Engineer: The target is Hcp, a bacterial type VI secretion system tube protein.

Target sequence: MAIYLKFDKEIKGEVTAEGFEGQVEVGSLQWGVGIGVSSPTGSANREASIPSFSEVVVTKSTDIASTPLFKETCGRENFKTVTISFTTTAKGNSNLVFLEIKLENVIISGYSMSSGGDGRPSESLSLNYTKITMKYMLDEKGTLAAKAPEVAWDLATNKA

Starting minibinder: GGSSSSSESEAERRRRERRRQREEFEEFIEEMLRRNEGVLKLMDDDEDKRQKQQLIDWIAQQLRELIAWLAALS

Modelled complex:
């Protein structure tokens, strides 16, 4: 499985895979949803608070995209979209995108680097966004779906 | 007396919308898991299959937290 990032601005990466040339490869992704509960003093009514969506945190090895991504880290609303493609290699087929996550109104809110000795340094990027869309790209037979199921959540309006 | 059927309260509208949102996420999870199960059968590398299964199961788990929140508002 390979994971590729495509930015709405041109950020040149080192990917050479067909269909993903020049994108940025990442090694892992972290994301989650949490729910807080608040109970006002003296109230018998308890409502769940608004869901807490984590930033998307990706890890990557240092590559040619590291410098421009570091430069973008200090900005706000750096990108309209960042598309994250999760690919698989089916028997006899080229790399296929089976899951796509699209982030909208993206700011790189954090950048860190860690070196443990061997190979390229490992980097971590935190992506703050206002909307997340998930789309499963394949049918059960591994063919691009004519109607791919998708869901979205807009953090600014708390609506799908 | 006959009352207008067009008089839906704001609370009723929000409850219907949250139910619709819940159903959309539930359908997405069901379809994603079903399709991914089929795709896994086409893969050769056991470690790659395990990683992809873990990713999709993890995403499904996160989306279920959102569904639980929507249900708690009902």
């Amino acid at each position: 499985m390979a994971i590729y990032l495509k930015f709405d601005k041109e950020i040149k990466g080192e990917v050479t895979a067909e269909g993903f040339e020049g994108q940025v490869e990442v090694g892992s992704l972290q994301w989650g949803v949490g729910i807080g509960v608040s109970s006002p003093t003296g109230s018998a009514n308890r409502e769940a608070s608004i869901p807490s969506f984590s930033e998307v945190v990706v890890t990557k090895s240092t590559d040619i995209a590291s410098t421009p991504l570091f430069k973008e880290t200090c900005g706000r609303e750096n990108f309209k979209t960042v598309t994250i493609s999760f690919t698989t290699t089916a028997k006899g087929n080229s790399n296929l995108v089976f899951l796509e996550i699209k982030l909208e109104n993206v700011i790189i809110s954090g950048y860190s680097m860690s070196s443990g000795g061997d190979g390229r340094p490992s980097e971590s990027l935190s992506l703050n966004y206002t909307k997340i869309t998930m789309k499963y790209m394949l049918d059960e037979k591994g063919t691009l779906a004519a109607k791919a199921p998708e869901v979205a959540w807009d953090l600014a309006t708390n609506k799908a | 007396g006959g009352s207008s059927s067009s008089s839906e309260s704001e609370a009723e509208r929000r409850r219907r919308e949250r139910r619709r949102q819940r159903e959309e996420f539930e359908e997405f999870i069901e379809e994603m898991l079903r399709r991914n199960e089929g795709v896994l059968k086409l893969m050769d590398d056991d470690e790659d299959k395990r990683q992809k299964q873990q990713l999709i199961d993890w995403i499904a788990q996160q989306l279920r937290e959102l569904i639980a929140w929507l249900a708690a508002l009902s």

Analyst: Every structure and binding effect here is computed, not measured.

Engineer: Take the binder's asparagine 36 to threonine and isoleucine 56 to valine: help, hindrance or neither?

Analyst: A large predicted hindrance. In the parent sequence, Asn36 on the first helix hydrogen-bonds to target Tyr136, while Ile56 on the second covers target Phe98 and Tyr136. The variant has no reliable placement, so the cause is unclear.

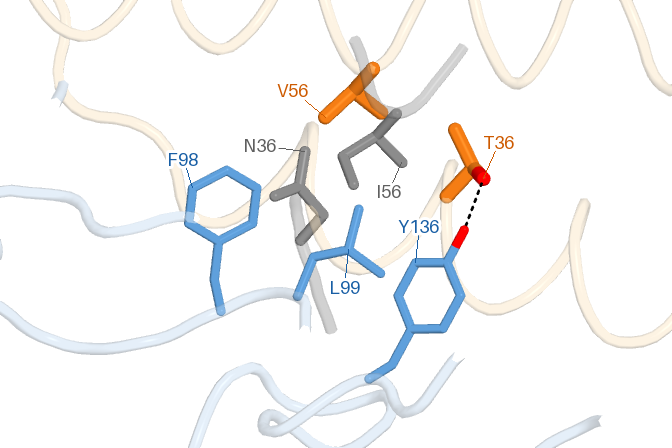
Isoleucine 56 to valine and asparagine 36 to threonine near target Phe98 and Tyr136, with old side chains gray, new ones orange and target residues blue. Throughout, dashed lines are the polar contacts of just the one model drawn; the text counts only contacts that most of the models share.

Engineer: What do methionine 32 to phenylalanine, leucine 55 to valine, glutamate 65 to leucine and tryptophan 69 to arginine do to affinity?

Analyst: They lower predicted affinity sharply. Trp69, late in the second helix, lies against target Ile35, Pro51, Trp153 and their neighbours; arginine keeps only Ile35, plausibly suiting this nonpolar patch poorly. Val55 also loses target Leu99.

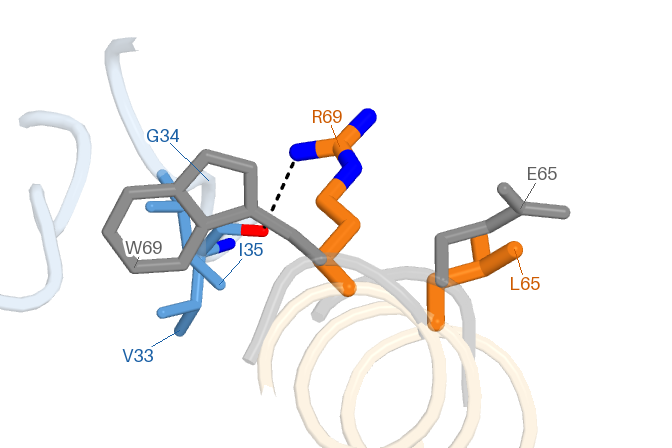
Tryptophan 69 to arginine and glutamate 65 to leucine near target Val33 and Ile35, with the old binder overlaid on the new pose.

Engineer: Do arginine 35 to histidine, isoleucine 56 to tryptophan, glutamine 62 to valine and tryptophan 69 to asparagine make a better binder?

Analyst: No, a far poorer one is predicted, with no trustworthy pose. Arg35 and Gln62 normally hydrogen-bond to the target backbone at Leu138 and Val33. Valine cannot make that side-chain bond, and asparagine probably cannot cover tryptophan's patch.

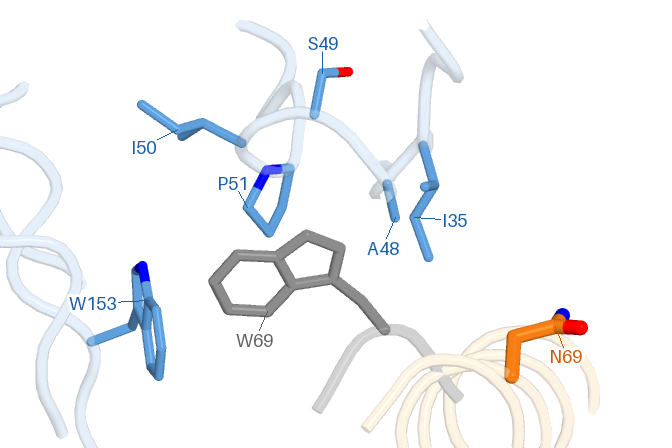
Tryptophan 69 to asparagine, overlaid on the parent pose near target Ile35, Pro51 and Trp153.

Engineer: Would valine 39 to leucine, aspartate 44 to asparagine, isoleucine 59 to valine and leucine 63 to lysine hurt binding?

Analyst: Yes, they are predicted to hurt badly. Ile59 and Leu63, on the second helix, both meet target Met134; neither replacement does, and the binder shifts. A charge beside that greasy side chain may be costly.

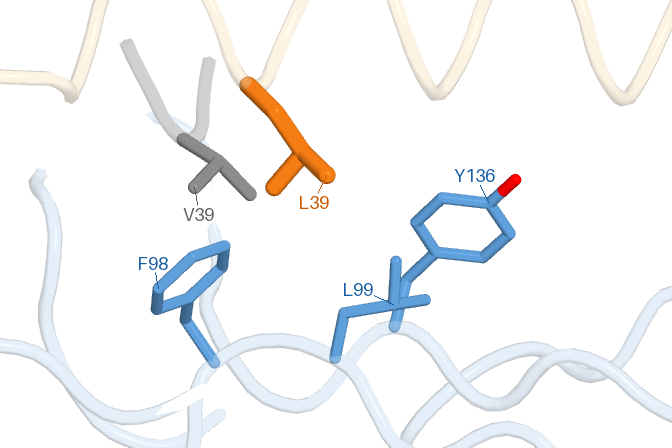
Valine 39 to leucine near target Phe98, Leu99 and Tyr136, with the old binder overlaid on the new pose.

Engineer: Report the expected outcome of glutamate 31 to lysine and leucine 42 to arginine.

Analyst: Likely much impaired, without a dependable pose. These first-helix residues normally touch target Pro149 and Lys141, respectively. Arginine might repel that lysine, though the swaps cannot be separated.

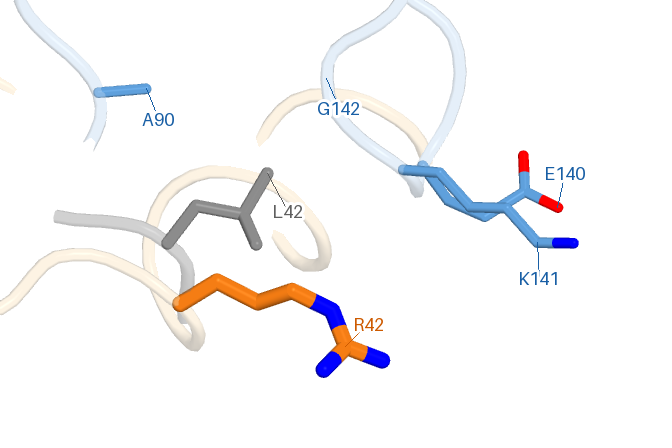
Leucine 42 to arginine, overlaid on the parent pose near target Glu140 and Lys141.

Engineer: True or false: phenylalanine 28 to methionine with tryptophan 58 to tyrosine would outperform the parent sequence.

Analyst: False, it is predicted to underperform heavily. Phe28, on the first helix, spans target Met134 and Pro149 through Val151; methionine retains only Val151, suggesting that a broad ring matters. Tyr58 gains a hydrogen bond to target Trp31's backbone, but Asn36 loses its own.

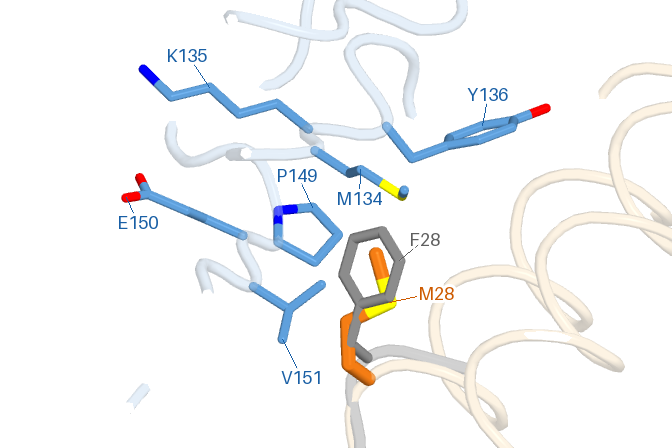
Phenylalanine 28 to methionine near target Met134, Pro149 and Val151.

Engineer: What is your verdict on valine 39 to leucine with lysine 52 to methionine?

Analyst: A predicted help, so this becomes the parent sequence. Leu39, late in the first helix, keeps target Leu138 and now reaches Phe98. Met52, on the second, stays against target Thr88 and Phe98 without lysine's charge. Together they probably give that ring a better nonpolar cover.

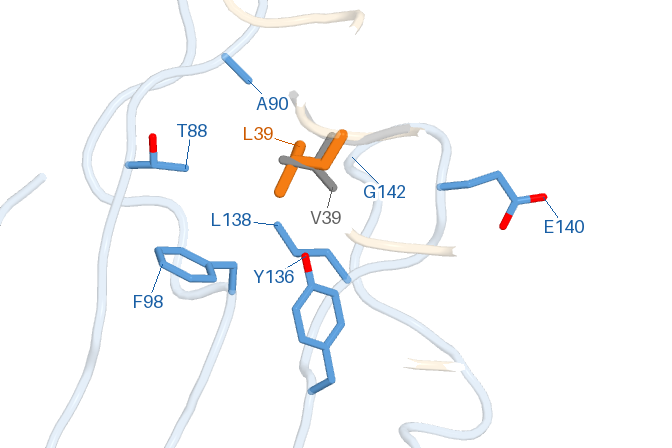
Valine 39 to leucine near target Phe98 and Leu138.

Engineer: How do isoleucine 56 to valine and tryptophan 58 to glutamine affect affinity?

Analyst: Predicted affinity holds steady, and the parent sequence stays. Val56 only grazes target Tyr136, and Gln58 gives up target Trp31. Those contacts seem dispensable, or are offset by new ones, such as binder Leu55 with target Leu99.

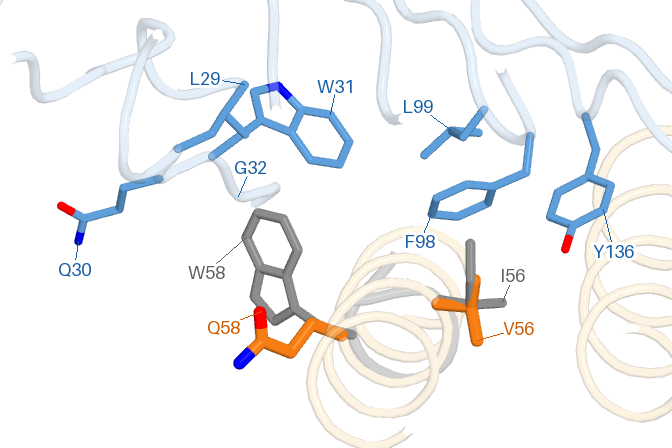
Isoleucine 56 to valine and tryptophan 58 to glutamine near target Trp31, Phe98 and Tyr136.

Engineer: Is the binder better with glutamate 24 to serine, leucine 39 to phenylalanine, isoleucine 59 to methionine and glutamine 62 to aspartate?

Analyst: No, it is predicted to be poorer. Phe39 finds new neighbours but leaves target Phe98. Asp62 loses the bond to target Val33's backbone, perhaps because aspartate is shorter and cannot donate a hydrogen bond.

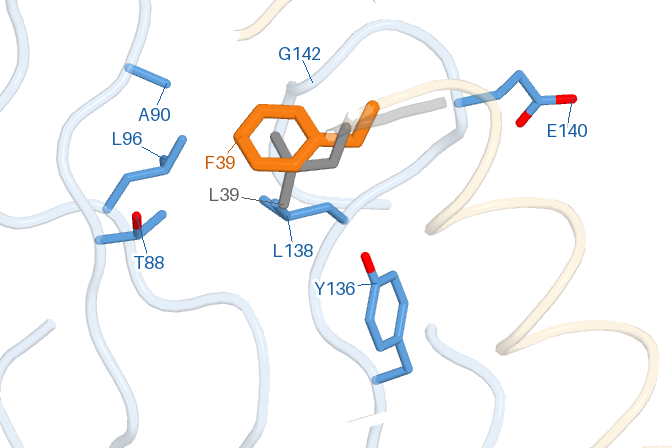
Leucine 39 to phenylalanine near target Ala90, Leu96 and Leu138.

Engineer: Would aspartate 48 to glutamate and isoleucine 59 to alanine hurt?

Analyst: No, likely no real effect, so neither is kept. Early in the second helix, the longer Glu48 retains the bond to target Met1 and adds hydrogen bonds to Thr88 and Thr89. Ala59 still touches target Met134, but its lost bulk may cancel any gain.

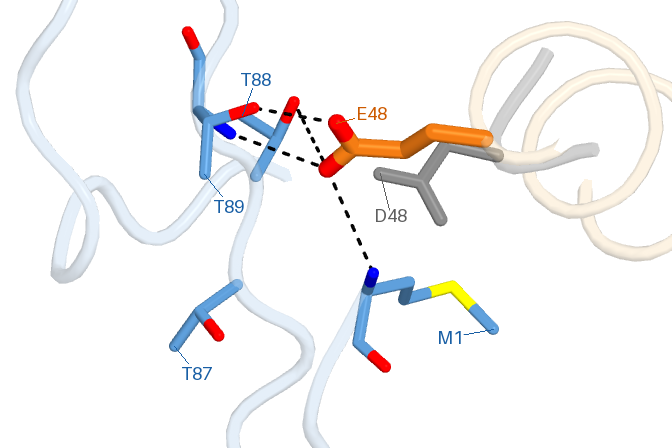
Aspartate 48 to glutamate near target Met1, Thr88 and Thr89.

Engineer: What is expected from methionine 32 to arginine and tryptophan 69 to phenylalanine?

Analyst: Binding is likely far weaker, with no credible placement. Arginine puts a charge where Met32 rests against target Tyr136, and phenylalanine cannot reproduce Trp69's hydrogen bond to target Ser49's backbone. Either could matter.

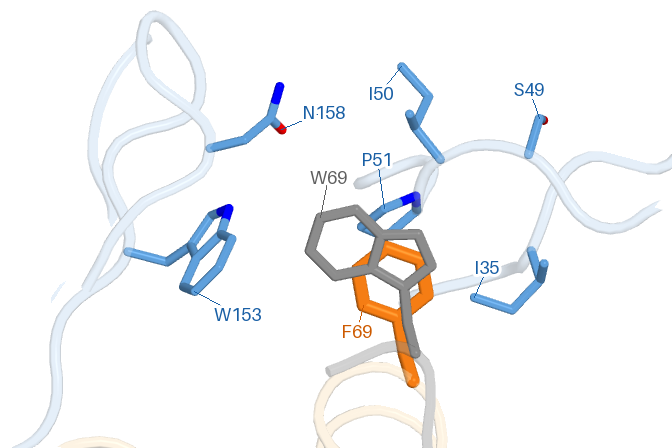
Tryptophan 69 to phenylalanine, overlaid on the parent pose near target Ser49, Pro51 and Trp153.

Engineer: True or false: arginine 34 to leucine, methionine 52 to glutamine, leucine 55 to lysine and isoleucine 59 to valine would beat the parent sequence.

Analyst: False, the prediction falls far short. Leu34 forfeits the salt bridge to target Glu140. Lys55 loses target Phe86 and brings charge beside Phe98, probably an unfavourable setting. Asn36 also leaves target Tyr136.

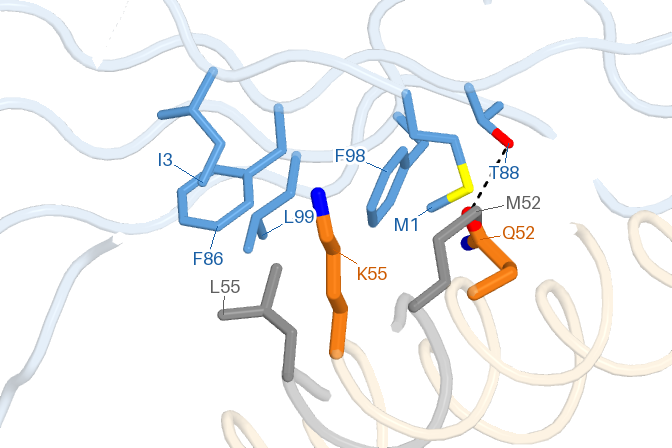
Leucine 55 to lysine and methionine 52 to glutamine near target Phe86, Thr88 and Phe98.

Engineer: Help, hindrance or neither: glutamate 24 to alanine, asparagine 36 to threonine, glutamine 62 to asparagine and tryptophan 69 to tyrosine?

Analyst: Neither, by prediction, so the parent sequence stands. Thr36 and Asn62 preserve hydrogen bonds to target Tyr136 and Val33. Tyr69 covers tryptophan's patch, bonding to target Asn158 instead of Ser49. Thr36 and, earlier, Val56 each appear tolerable, leaving the first step's result unexplained.

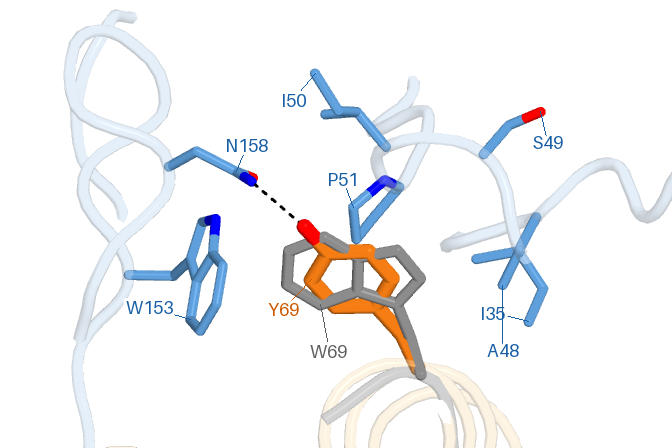
Tryptophan 69 to tyrosine near target Pro51, Trp153 and Asn158.

Engineer: What happens to affinity with phenylalanine 28 to leucine, asparagine 36 to aspartate, leucine 39 to glutamine and leucine 55 to aspartate?

Analyst: Predicted affinity plunges, and no convincing pose emerges. The ring at 28 disappears, while both leucines beside target Phe98 turn polar, probably stripping away much of the hydrophobic contact.

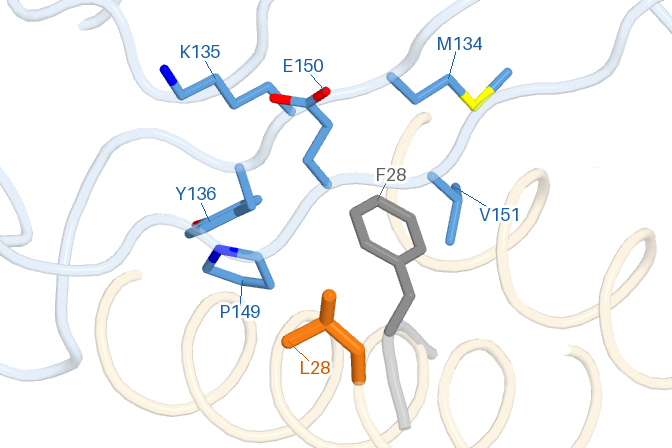
Phenylalanine 28 to leucine, overlaid on the parent pose near target Met134, Pro149 and Val151.

Engineer: Do aspartate 48 to glutamate, tryptophan 58 to asparagine, glutamate 65 to valine and tryptophan 69 to tyrosine give a better binder?

Analyst: Yes, a better one is predicted, and it becomes the parent sequence. Where Glu65 only brushed the target, valine settles against Val33, Gly34 and Ile35, a nonpolar match. Glu48 again bonds to the target threonines, and Tyr69 to target Asn158, while Asn58 hardly reaches target Trp31. No swap earns the credit alone.

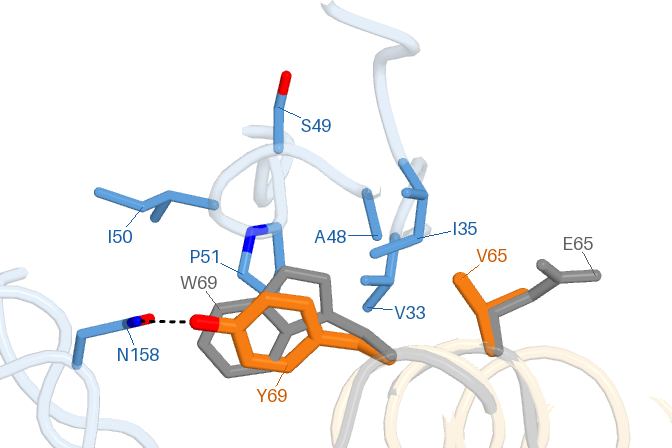
Tryptophan 69 to tyrosine and glutamate 65 to valine near target Val33, Ile35 and Asn158.

Engineer: Would serine 4 to glycine, methionine 52 to glutamine, isoleucine 56 to valine and asparagine 58 to serine hurt?

Analyst: No, little change is expected, and none carries forward. Gln52 keeps target Phe98 and hydrogen-bonds to Thr88, possibly offsetting Val56's looser fit. Positions 4 and 58 offer little contact either way.

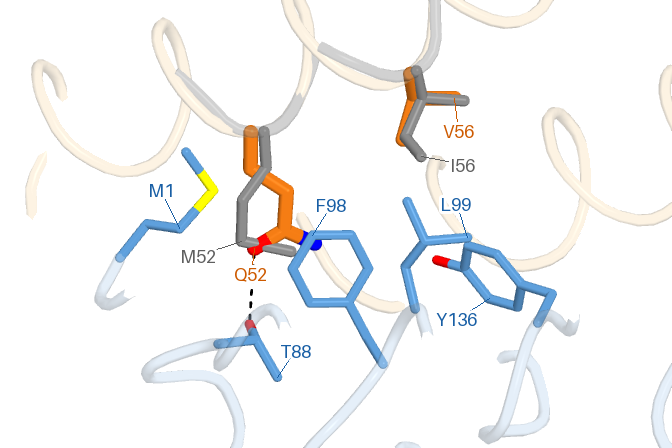
Methionine 52 to glutamine and isoleucine 56 to valine near target Thr88, Phe98 and Tyr136.

Engineer: Give the expected result of phenylalanine 28 to tyrosine and methionine 52 to lysine.

Analyst: Likely impaired. Tyr28 keeps phenylalanine's contacts, whereas Lys52 loses target Met1 and Thr88, retaining Phe98. That suggests an uncharged residue suits 52, though the added hydroxyl at 28 could also cost something.

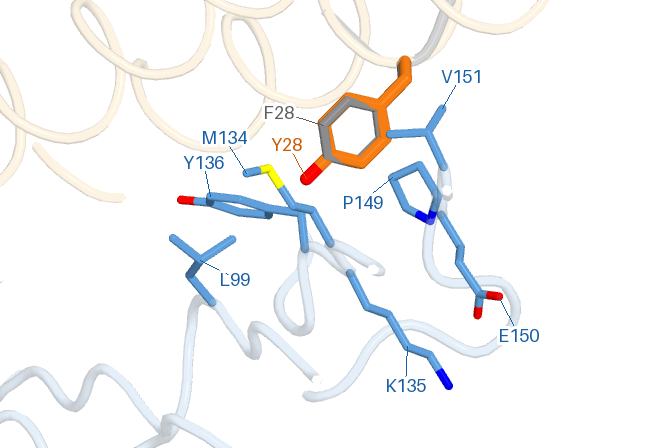
Phenylalanine 28 to tyrosine near target Met134, Pro149 and Val151.

Engineer: True or false: glycine 38 to alanine with leucine 39 to valine would outperform the parent sequence.

Analyst: False, a tie is predicted. Val39 keeps target Leu138 but loses Ala90, Phe98 and a backbone bond with Glu140. Ala38 now leans on that glutamate, perhaps compensating.

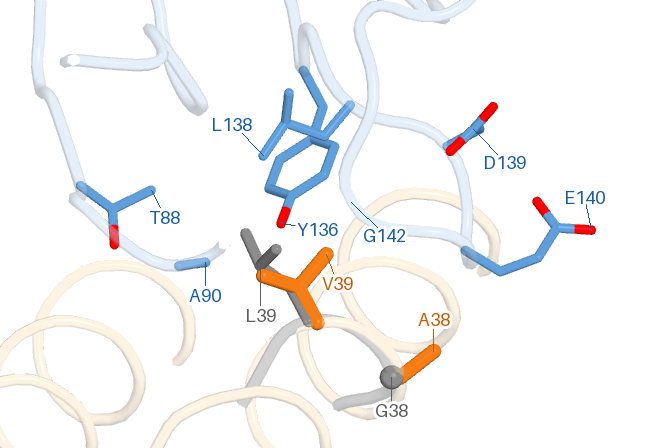
Leucine 39 to valine and glycine 38 to alanine near target Leu138 and Glu140.

Engineer: Which design comes out best overall?

Analyst: The one carrying Leu39, Glu48, Met52, Asn58, Val65 and Tyr69, predicted to bind better than the start through a confidently modelled interface.

Its sequence: GGSSSSSESEAERRRRERRRQREEFEEFIEEMLRRNEGLLKLMDDDEEKRQMQQLIDNIAQQLRVLIAYLAALS

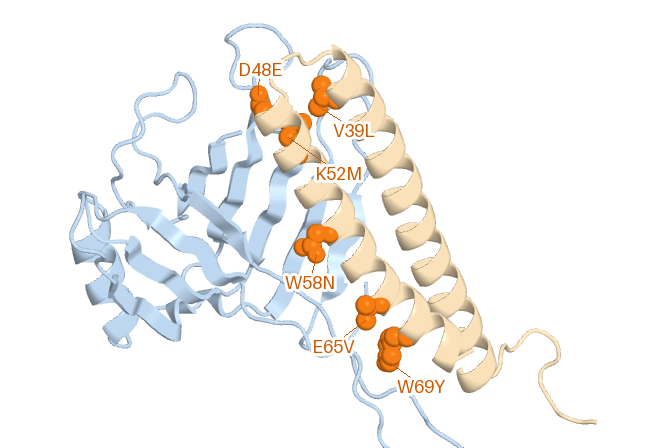
The final complex, with the target pale blue, the binder pale orange and side chains differing from the start as orange spheres.

Engineer: What does this target want from a binder?

Analyst: The predictions favor a broad nonpolar face: binder Phe28 over target Met134 and Val151, Met32 against Tyr136, Leu55 and an uncharged residue at 52 around Phe98, Leu63 against Met134, and Val65 beside Val33 and Ile35. Position 69 seems to want a hydrogen-bonding aromatic, tyrosine or tryptophan, against target Pro51 and Trp153.

Polar links complete the favored interface: binder Arg34 to target Glu140, Asn36 or threonine to Tyr136, Glu48 to Thr88 and Thr89, and an amide at 62 to Val33's backbone. Position 58 looks permissive, and 39 and 56 can accept valine.

Although these swaps always came with others, the predictions argue against losing the ring at 28 or 69, or putting charge at 32, 55 or 63.